# Design review: a nanobody against TrkA

The target was the bacterial potassium transporter TrkA.

Target sequence: MSQQFAILGMGFFGVTVAKELRRQHDKVLGVDRNEARVNALSDVFSHTVVADITEEQALSELSLSDYNAVVIDTDDNLEASMICTLLAREQGAREIWVKAHSDTHYRLLEHLGADHVVYPEYDTGLRVAESLHYQAVMDFIDLGDRQFIVELQTTSRLRENFATIGDLALDPDKLSLLALKRGNKVTKAPSDDTPLEDDDNLILMGDLDDLRSLGKKL

Starting nanobody, numbered sequentially rather than by an antibody scheme: QWQLVESGGGLVQAGGSLRLSCTASGRPVSELYIGWYRQTAGNEREWVAYIFPDGDTDYADSVKGRFTISRDNAKNTVYLQMNSLKPEDTAVYYCAALYRDTDDSGRRKVGFSWGQGTPVTVSS

The predicted pose of the binder on its target:
């Protein structure tokens, strides 16, 4: 069954979401009040509409309840995002995703009926800071409850001191080694006997402090 | 039409208190998503506190524990009680609300309305 999504507002975030959904062969409606923007971006979407997403009748004509989800990206327009979120909830949107620009905007959007509030600048900033602080950290996923999944790159100096995964002596109560990535190959749950090689990446789960301590050794 | 009118701003010493009022005319405050924002010169308006139709409240982290928003439906007024004021609280305070309306043809709309603002100065 193909999926369909509505992008309300053609901000950079919303357009980026639309491009990936289209690459996945989903149907995507794009809506923006600016006719020139709609015309310039028409190839990004399956269908486009020039409309003001803060006007109740204009939104009702889109039949938002027919879409699997709506994504709201009003650039930095606080009023528009709040009005559109409230209208989308009232008009029966199944799932509402909204871009937030601040902590207080986030909480207001939740109260107005957003199912998911996305905070891209904040989330990406945290990822960049971690990469700058710990040279070994390639990427991470926040699981909640102080648990993370991270990708750590090993160094040749570390390999000189530790020949196998078992030699890392990971505390199983603190860290779980999920996979070893070597070039394009991923080995799930590698054995302790697995040799470490230069530029191996370790996929680990654990507390951020424990992961940071391990990253410094690598 | 309808409007929001703020009052109660002024000059106060650090550590002091003020109570701001936002009176609505033409609509019941109990039906509004209504709250307070503040703005210093050259900056964007910053959300401060909100009260929802069901009576739920929320606050910016910078004012939690010091500010309290409340609603008096009989007076059609929303209050912001500001205690333990700091010089950083100096701003123009605006009341604002999301509201519902129906035009003469029966079309429903949702709008956002600002009051004119009431200045607050907190001196050292």
């Amino acid at each position: 069954m193909s999926q369909q999504f509505a992008i309300l507002g053609m901000g950079f975030f919303g357009v980026t979401v639309a491009k990936e959904l289209r690459r996945q062969h989903d149907k995507v409606l794009g809506v923006d009040r600016n006719e020139a923007r709609v015309n310039a971006l028409s190839d990004v979407f399956s269908h486009t509409v020039v409309a003001d997403i803060t006007e109740e009748q204009a939104l009702s004509e889109l039949s938002l309840s027919d879409y699997n989800a709506v994504v709201i990206d009003t650039d930095d327009n606080l009023e528009a995002s709040m009005i559109c979120t409230l209208l989308a909830r009232e008009q029966g949107a199944r799932e509402i995703w909204v871009k937030a620009h601040s902590d207080t905007h986030y909480r207001l959007l939740e109260h107005l009926g957003a199912d998911h509030v996305v905070y891209p600048e904040y989330d990406t900033g945290l990822r960049v800071a971690e990469s700058l602080h710990y040279q070994a950290v390639m990427d991470f996923i926040d699981l909640g409850d102080r648990q993370f999944i991270v990708e750590l790159q090993t160094t040749s100096r570390l390999r000189e001191n530790f020949a196998t995964i078992g030699d890392l002596a990971l505390d199983p109560d603190k860290l779980s080694l999920l996979a070893l990535k070597r070039g394009n190959k991923v080995t799930k749950a590698p054995s302790d006997d697995t040799p470490l090689e230069d530029d191996d990446n370790l996929i680990l789960m654990g507390d951020l402090d424990d992961l940071r301590s391990l990253g410094k050794k690598l | 039409q309808w409007q929001l009118v703020e009052s109660g701003g002024g000059l106060v010493q650090a550590g002091g208190s003020l109570r701001l009022s936002c009176t609505a005319s033409g609509r019941p405050v109990s039906e509004l998503y209504i709250g307070w924002y503040r703005q210093t010169a050259g900056n964007e308006r910053e959300w401060v506190a909100y009260i929802f139709p069901d009576g739920d409240t929320d606050y910016a982290d910078s004012v939690k524990g010091r500010f309290t928003i409340s609603r008096d439906n009989a007076k059609n007024t929303v209050y912001l009680q500001m205690n333990s004021l700091k010089p950083e609280d100096t701003a123009v305070y605006y009341c604002a609300a999301l509201y519902r309306d129906t035009d003469d043809s029966g079309r429903r709309k949702v709008g956002f309305s600002w009051g004119q603002g009431t200045p607050v100065t907190v001196s050292s």

All structures and binding outcomes here were predicted computationally, and none was measured.

## Design 1

Binder Phe52 was mutated to Leu and Arg100 to Lys. Phe52, in CDR2, had rested against target His111, and Arg100, in CDR3, had formed a salt bridge with target Glu90.

With both introduced, predicted affinity fell. No reliable pose emerged. Lysine keeps the charge but may bridge less well than arginine, although neither mutation was tested alone.

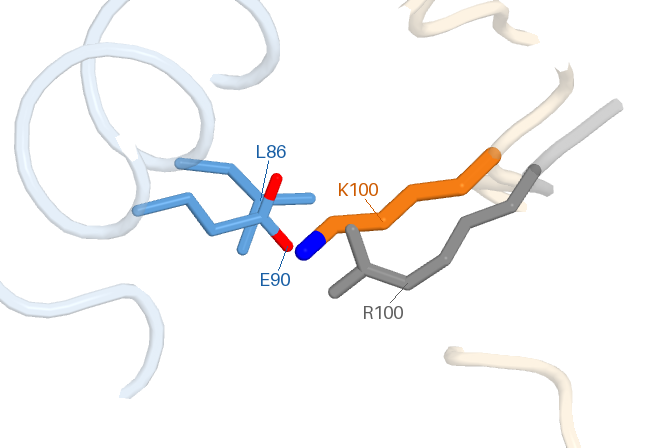
Arg100 to Lys, overlaid on the parent's pose, with the old side chain gray, the new one orange, and target Leu86 and Glu90 blue. These views use one predicted model apiece and draw its polar contacts as dashes; the text goes by what most predictions agree on, which may be fewer bonds.

## Design 2

Binder Tyr50 went to Met, Leu98 to Met and Phe112 to Lys. Tyr50 had touched target Leu108, Leu98 target Met82, Ile83 and Leu112, and Phe112 target Glu79 and Met82.

Versus the parent, still the starting nanobody, this design was predicted to bind far worse. Its placement was uncertain, perhaps because two rings had been removed from a largely hydrophobic interface.

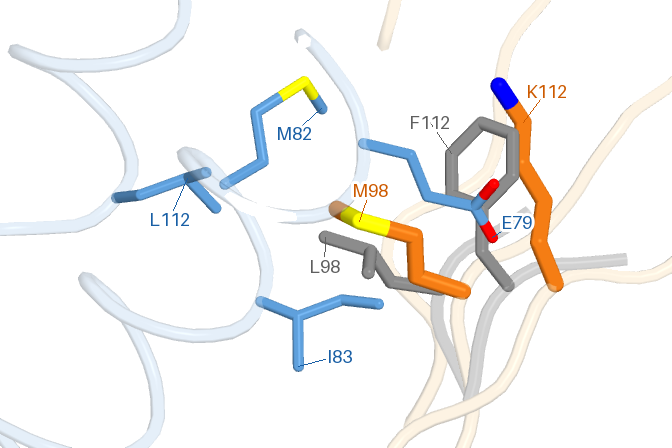
Leu98 to Met and Phe112 to Lys, with target Glu79, Met82, Ile83 and Leu112.

## Design 3

Binder Phe52 was changed to Leu, Leu98 to Phe and Arg108 to Val. Phe52 had met target His111, Leu98 the hydrophobic patch around target Ile83, and Arg108, in CDR3, had paired with target Glu56.

Relative to the parent, the mutations seemed to favor complex formation in the model, and they were carried forward. Phe98 kept target Met82, Ile83 and Leu112 and added Leu86, suggesting that the ring covered the patch more fully. Val108 packed against target Glu56 and Gln57 and made backbone hydrogen bonds to both. Leu52 had no steady partner, and binder Asp58 lost its salt bridge to target Arg107. No single mutation could be credited.

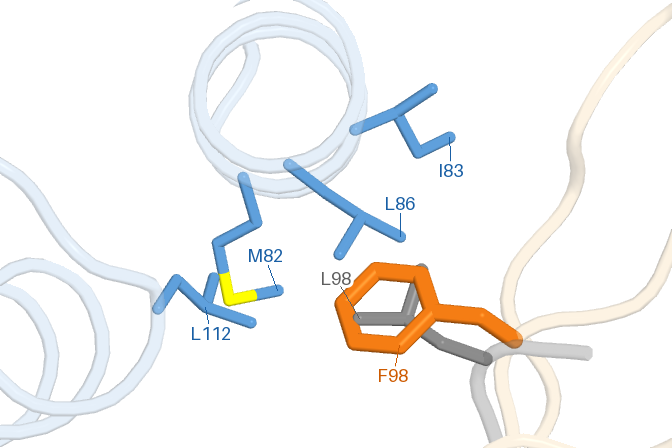
Leu98 to Phe, with target Met82, Ile83, Leu86 and Leu112.

## Design 4

Binder Pro28 went to Thr, Asp58 to Trp, Lys109 to Ser and Val110 to Ala. The first two had lacked steady contacts. In CDR3, Lys109 had paired with target Asp52 while near the like-charged Arg33. Val110 had touched target Ile83 and Leu87 and shared a backbone hydrogen bond with Thr54.

According to the structural model, the set increased binding, and this design became the parent. The pose shifted. Trp58, in CDR2, lay against target Arg107 and Leu108, while binder Trp47 and Tyr50 moved from target His111 to Thr104. Ala110 touched target Ile83, Ser109 grazed target Glu56 and Leu87, and Thr28 stayed unengaged. The broad indole and smaller CDR3 side chains may together have allowed better seating.

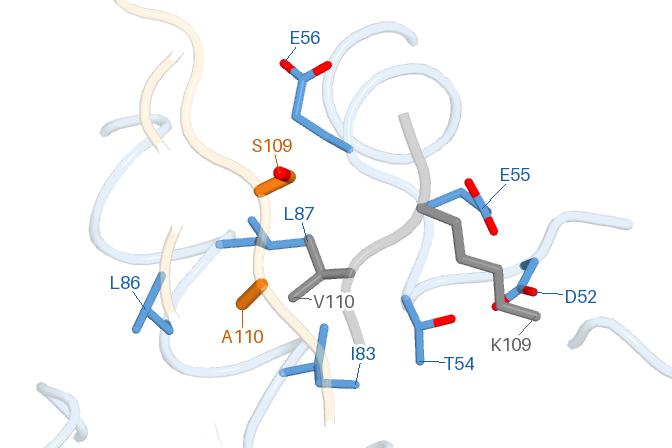
Val110 to Ala and Lys109 to Ser, with target Asp52, Thr54, Glu56, Ile83 and Leu87.

## Design 5

Binder Tyr33 became His, Val108 became Trp, Ser109 became Thr and Ala110 became Val. Tyr33, in CDR1, had hydrogen-bonded to target His111 and touched Leu112. Val108 had met target Glu90 in the shifted pose, Ser109 had grazed target Glu56 and Leu87, and Ala110 had touched target Ile83.

Against the parent, predicted binding was far weaker. No dependable pose was found. Enlarging three consecutive CDR3 residues may have crowded the target's helices.

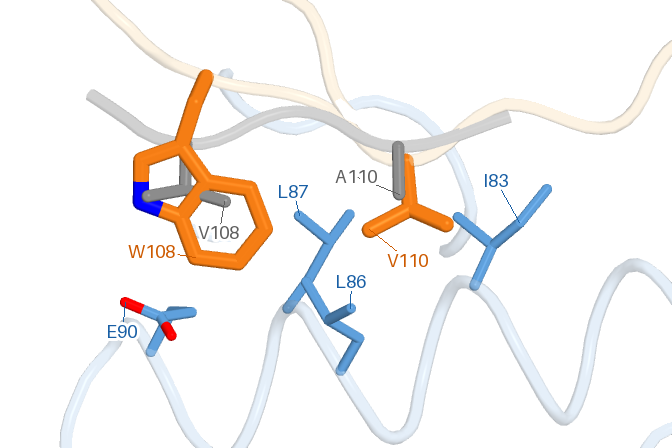
Val108 to Trp and Ala110 to Val, overlaid on the parent's pose beside target Ile83, Leu86, Leu87 and Glu90.

## Design 6

Binder Trp58 went to Asp, Arg100 to Phe, Val108 to Arg and Ser109 to Lys. Trp58 had covered target Arg107 and Leu108, Arg100 and Val108 had both met target Glu90, and Ser109 had made only glancing contact.

Built from the parent, this variant was predicted to be much the weaker binder. Its pose was unresolved. Three mutations restored starting residues, while Phe100 removed the charge that had paired with target Glu90, one plausible cost.

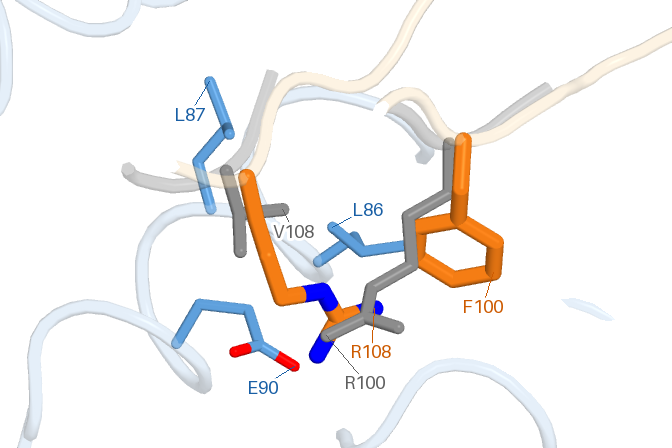
Val108 to Arg and Arg100 to Phe, overlaid on the parent's pose beside target Leu86, Leu87 and Glu90.

## Design 7

Binder Phe98 was returned to Leu and Val108 changed to Tyr. Phe98 had spanned target Met82, Ile83, Leu86 and Leu112, and Val108 had leaned on target Glu90.

With these introduced, computed affinity fell sharply. Leu98 reached only target Ile83 and Leu112, and binder Trp114 lost its hydrogen bond to target Glu79. Tyr108 gained one to target Glu90, so an added polar contact did not ensure improvement. Thinner packing at 98 or extra bulk at 108 could have been responsible.

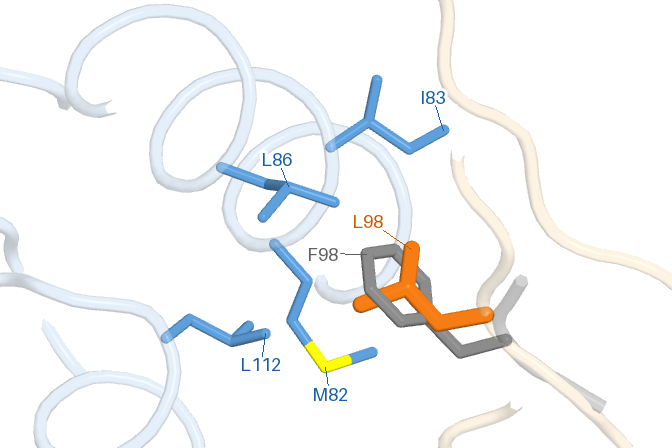
Phe98 to Leu, with target Met82, Ile83, Leu86 and Leu112.

## Design 8

Binder Tyr33 went to Trp, Phe98 to Tyr, Gly111 to Pro and Phe112 to Tyr. Tyr33 had engaged target His111 and Leu112, both phenylalanines had touched target Met82, and Gly111 had brushed target Ile83.

The design was expected to bind far worse than the parent and could not be placed reliably. Hydroxyls may have been costly to bury, or proline may have distorted CDR3.

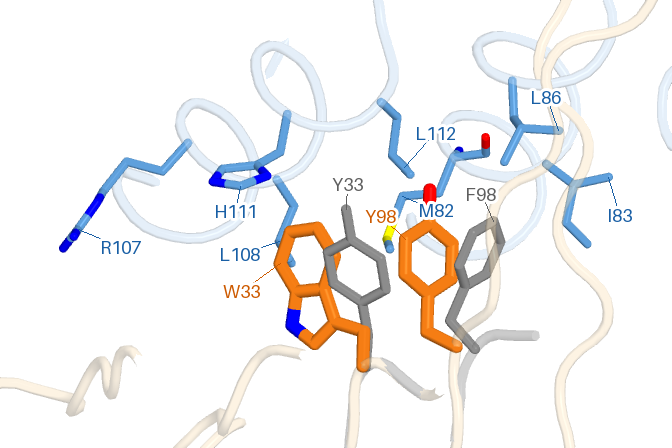
Phe98 to Tyr and Tyr33 to Trp, overlaid on the parent's pose beside target Met82, Ile83, Leu86, His111 and Leu112.

## Design 9

Binder Arg107 was mutated to His, Val108 to Arg and Gly111 to Ser. Arg107 had formed a salt bridge with target Glu56 and a hydrogen bond with Ser60. The other two had lain beside target Glu90 and Ile83, respectively.

Relative to the parent, these mutations seemed to strongly disfavor the modelled complex. The new contacts were uncertain. Histidine, shorter and mostly neutral, would probably not sustain the salt bridge.

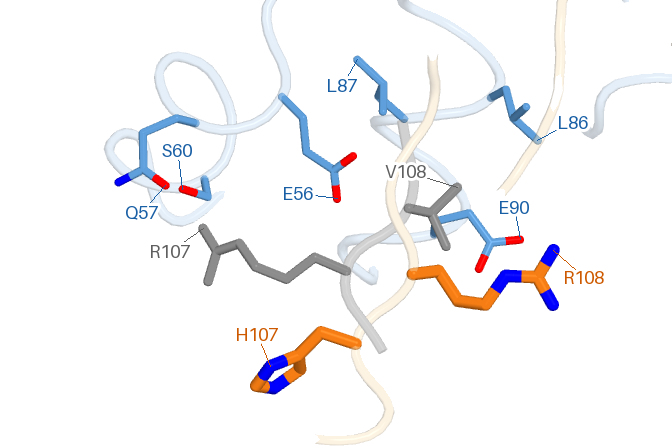
Val108 to Arg and Arg107 to His, with target Glu56, Ser60 and Glu90.

## Design 10

Binder Phe98 went to Val, Arg107 to Lys, Val108 to Tyr and Phe112 to Gln. The phenylalanines had covered the patch around target Met82, while Arg107 and Val108 had met target Glu56 and Glu90, respectively.

According to the model, binding decreased greatly, leaving no trustworthy pose. Lost hydrophobic coverage was one possible cause, and Tyr108, shared with design 7, was another.

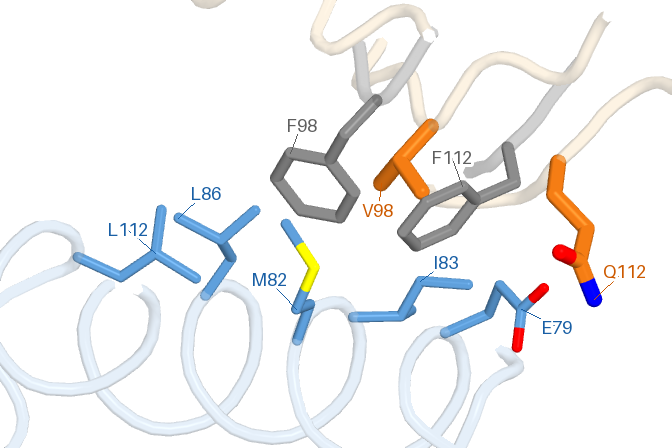
Phe98 to Val and Phe112 to Gln, with target Glu79, Met82, Ile83, Leu86 and Leu112.

## Design 11

Binder Tyr33 was changed to Phe and Val108 to Arg. Tyr33 had hydrogen-bonded to target His111, and Val108 had rested on target Glu90.

Compared with the parent, the prediction was far weaker binding, with no settled pose. The missing hydroxyl may have mattered, or arginine, accommodated in the starting design, may no longer have fitted the shifted pose despite the nearby glutamate.

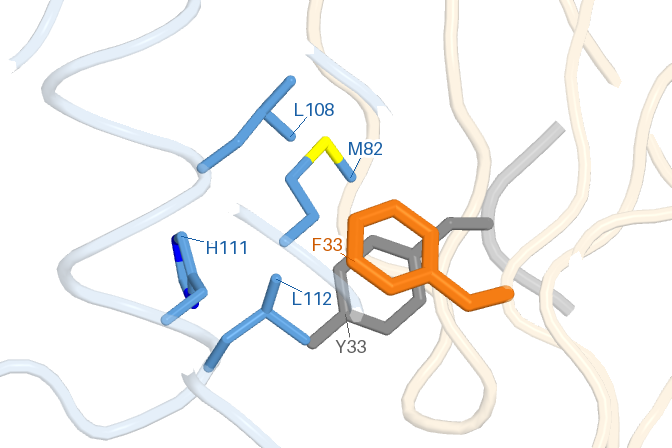
Tyr33 to Phe, with target Met82, Leu108, His111 and Leu112.

## Design 12

Binder Tyr33 went to Phe, Asp54 to Ser, Arg100 to Phe and Gly111 to Val. Tyr33 and, marginally, Asp54 had contacted target His111. Arg100 had engaged target Leu86 and Glu90, and Gly111 had skimmed target Ile83.

The resulting variant was modelled as a far weaker binder than its parent. Its position was unclear. Losing both a hydrogen bond and a salt bridge could explain this, as could valine restricting the loop.

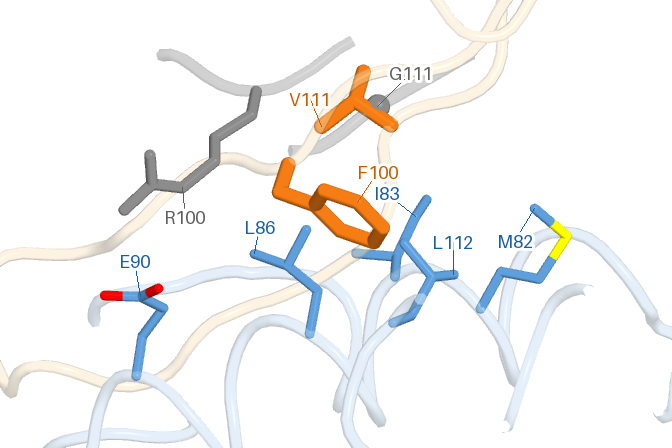
Arg100 to Phe and Gly111 to Val, overlaid on the parent's pose beside target Ile83, Leu86 and Glu90.

## Design 13

Binder Tyr50 and Ser109 were both mutated to Asp. Tyr50 had lain against target Thr104 and Leu108, and Ser109 near target Glu56 and Leu87.

With the aspartates introduced, predicted affinity dropped steeply, and no credible pose remained. One carboxylate would have faced a leucine and the other a like charge, both probably unfavorable.

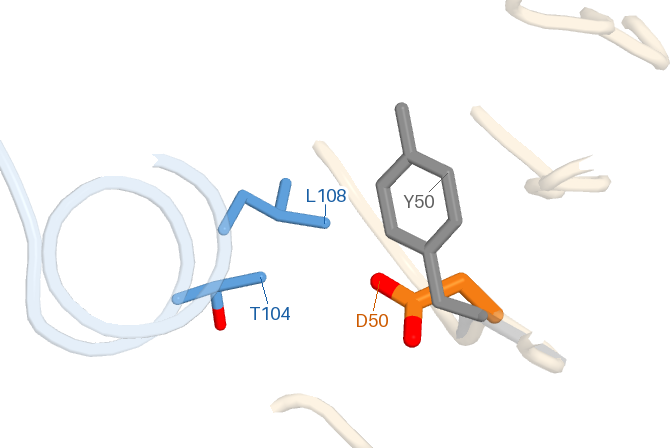
Tyr50 to Asp, overlaid on the parent's pose beside target Thr104 and Leu108.

## Design 14

Binder Ala110 went to Ile and Phe112 to Lys. Ala110 had touched target Ile83, and Phe112 target Glu79 and Met82.

Versus the parent, the design was predicted to bind about equally well, and it was not kept. In an altered pose, Ile110 met target Ile83 and Leu87 and made a backbone hydrogen bond to Glu56. Lys112 formed a salt bridge with target Glu55, hydrogen-bonded to Thr54 and touched Ile83. These gains apparently offset the lost ring and the loss of binder Tyr33's hydrogen bond.

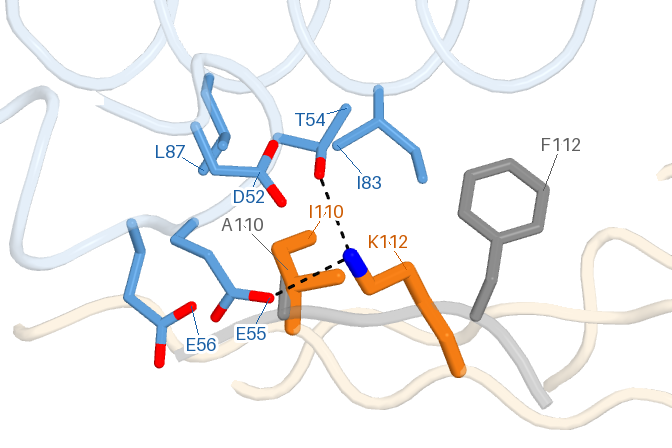
Phe112 to Lys and Ala110 to Ile, with the parent overlaid on the new pose beside target Thr54, Glu55, Glu56, Ile83 and Leu87.

## Design 15

Binder Leu52 was changed to Ile, Phe98 to Ser and Arg107 to Tyr. They had contacted the target at His111, the hydrophobic patch and Glu56, respectively.

Relative to the parent, complex formation seemed strongly disfavored in the prediction. The pose was undetermined. Small, polar serine probably left the patch uncovered, and tyrosine could not replace arginine's charge.

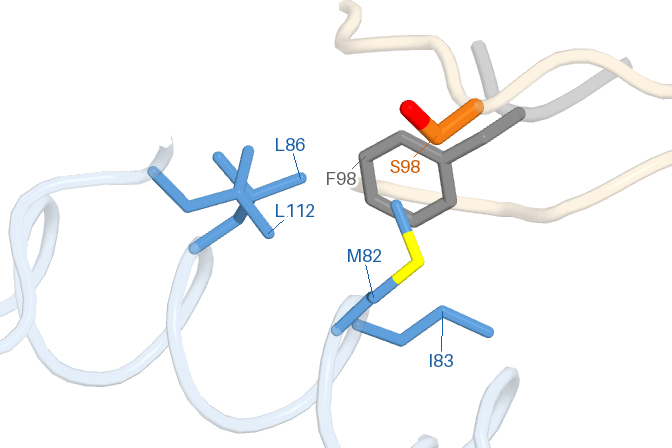
Phe98 to Ser, with target Met82, Ile83, Leu86 and Leu112.

## Design 16

Binder Trp58 went to Asp and Phe98 to Leu. Trp58 had covered target Arg107 and Leu108, and Phe98 target Met82, Ile83, Leu86 and Leu112.

According to the model, binding was essentially unaffected, and the parent was retained. Asp58 touched target Thr104, and Leu98 kept all of the patch except Met82. Binder Tyr33 and Trp114 lost their hydrogen bonds, so the contacts did not explain the tolerance. Neither replaced ring appeared indispensable, which made Tyr108 the likelier cause of the drop in design 7.

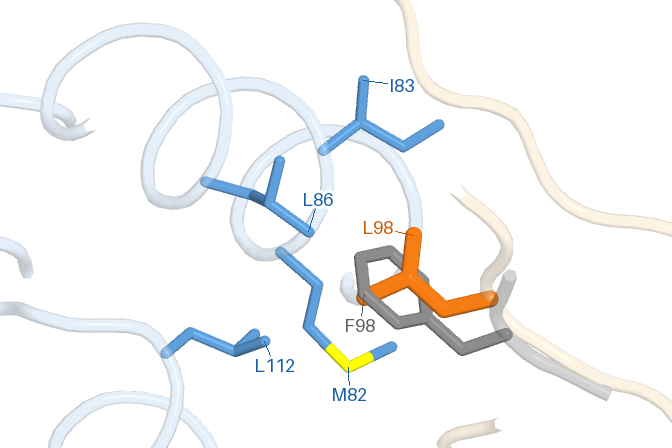
Phe98 to Leu, with target Met82, Ile83, Leu86 and Leu112.

## Design 17

Binder Ile34, in CDR1, was mutated to Val and Asp104, in CDR3, to Ser. Neither had consistently touched the target.

Against the parent, predicted binding was stronger, and both mutations were kept. Neither new residue made steady contact, so any explanation, such as altered loop shape or reduced negative charge, remained speculative.

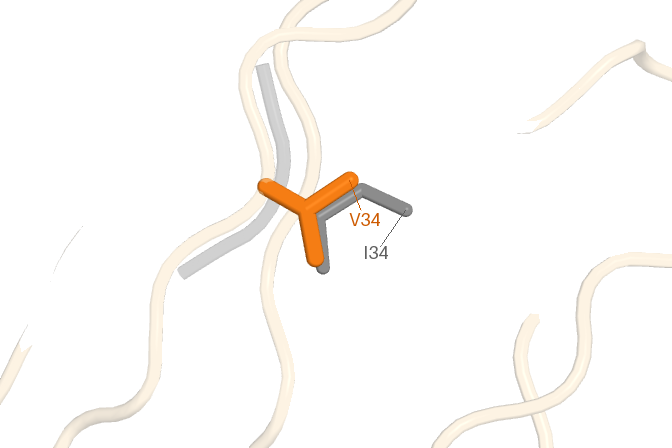
Ile34 to Val, with no target residue close enough to draw.

## What the predictions favored

Design 17 was the best overall, combining the mutations of designs 3, 4 and 17. It was predicted to bind far better than the start, with moderate confidence in its interface.

Final sequence: QWQLVESGGGLVQAGGSLRLSCTASGRTVSELYVGWYRQTAGNEREWVAYILPDGDTWYADSVKGRFTISRDNAKNTVYLQMNSLKPEDTAVYYCAAFYRDTDSSGRVSAGFSWGQGTPVTVSS

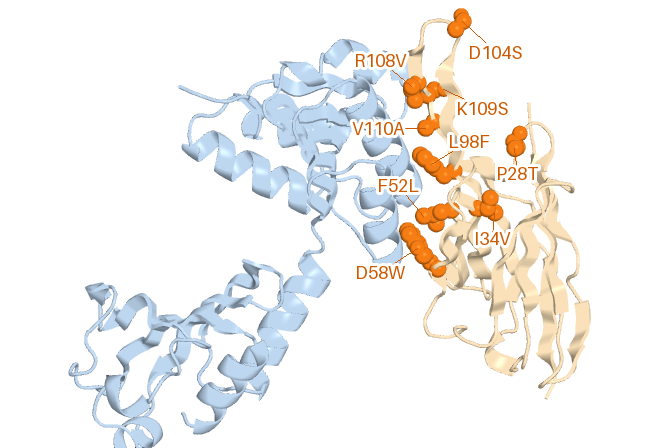
The final complex, with the target pale blue, the binder pale orange and side chains that differ from the start as orange spheres.

The predictions favored hydrophobic coverage of the target's helices. Binder Phe98 covered target Met82, Ile83, Leu86 and Leu112, while binder Phe112 covered target Leu78, Glu79 and Met82. Leu98 and Lys112 each matched the parent in only one combination. The binder's aromatic Tyr33, Trp47, Tyr50 and Trp58 lined the target helix from Thr104 to Leu112. Polar contacts flanked this core, with binder Arg100 pairing with target Glu90, binder Arg107 lying against target Glu56, and framework Trp114 hydrogen-bonding to target Glu79.

The favored binder also kept Val108, Ser109, Ala110 and Gly111 compact. Designs fared poorly when they put a large residue in place of Val108, a polar one at 98 or aspartates at 50 and 109, or replaced binder Tyr33, Arg100, Arg107 or Gly111. Because every design carried several mutations, these cautions applied to combinations rather than to isolated residues.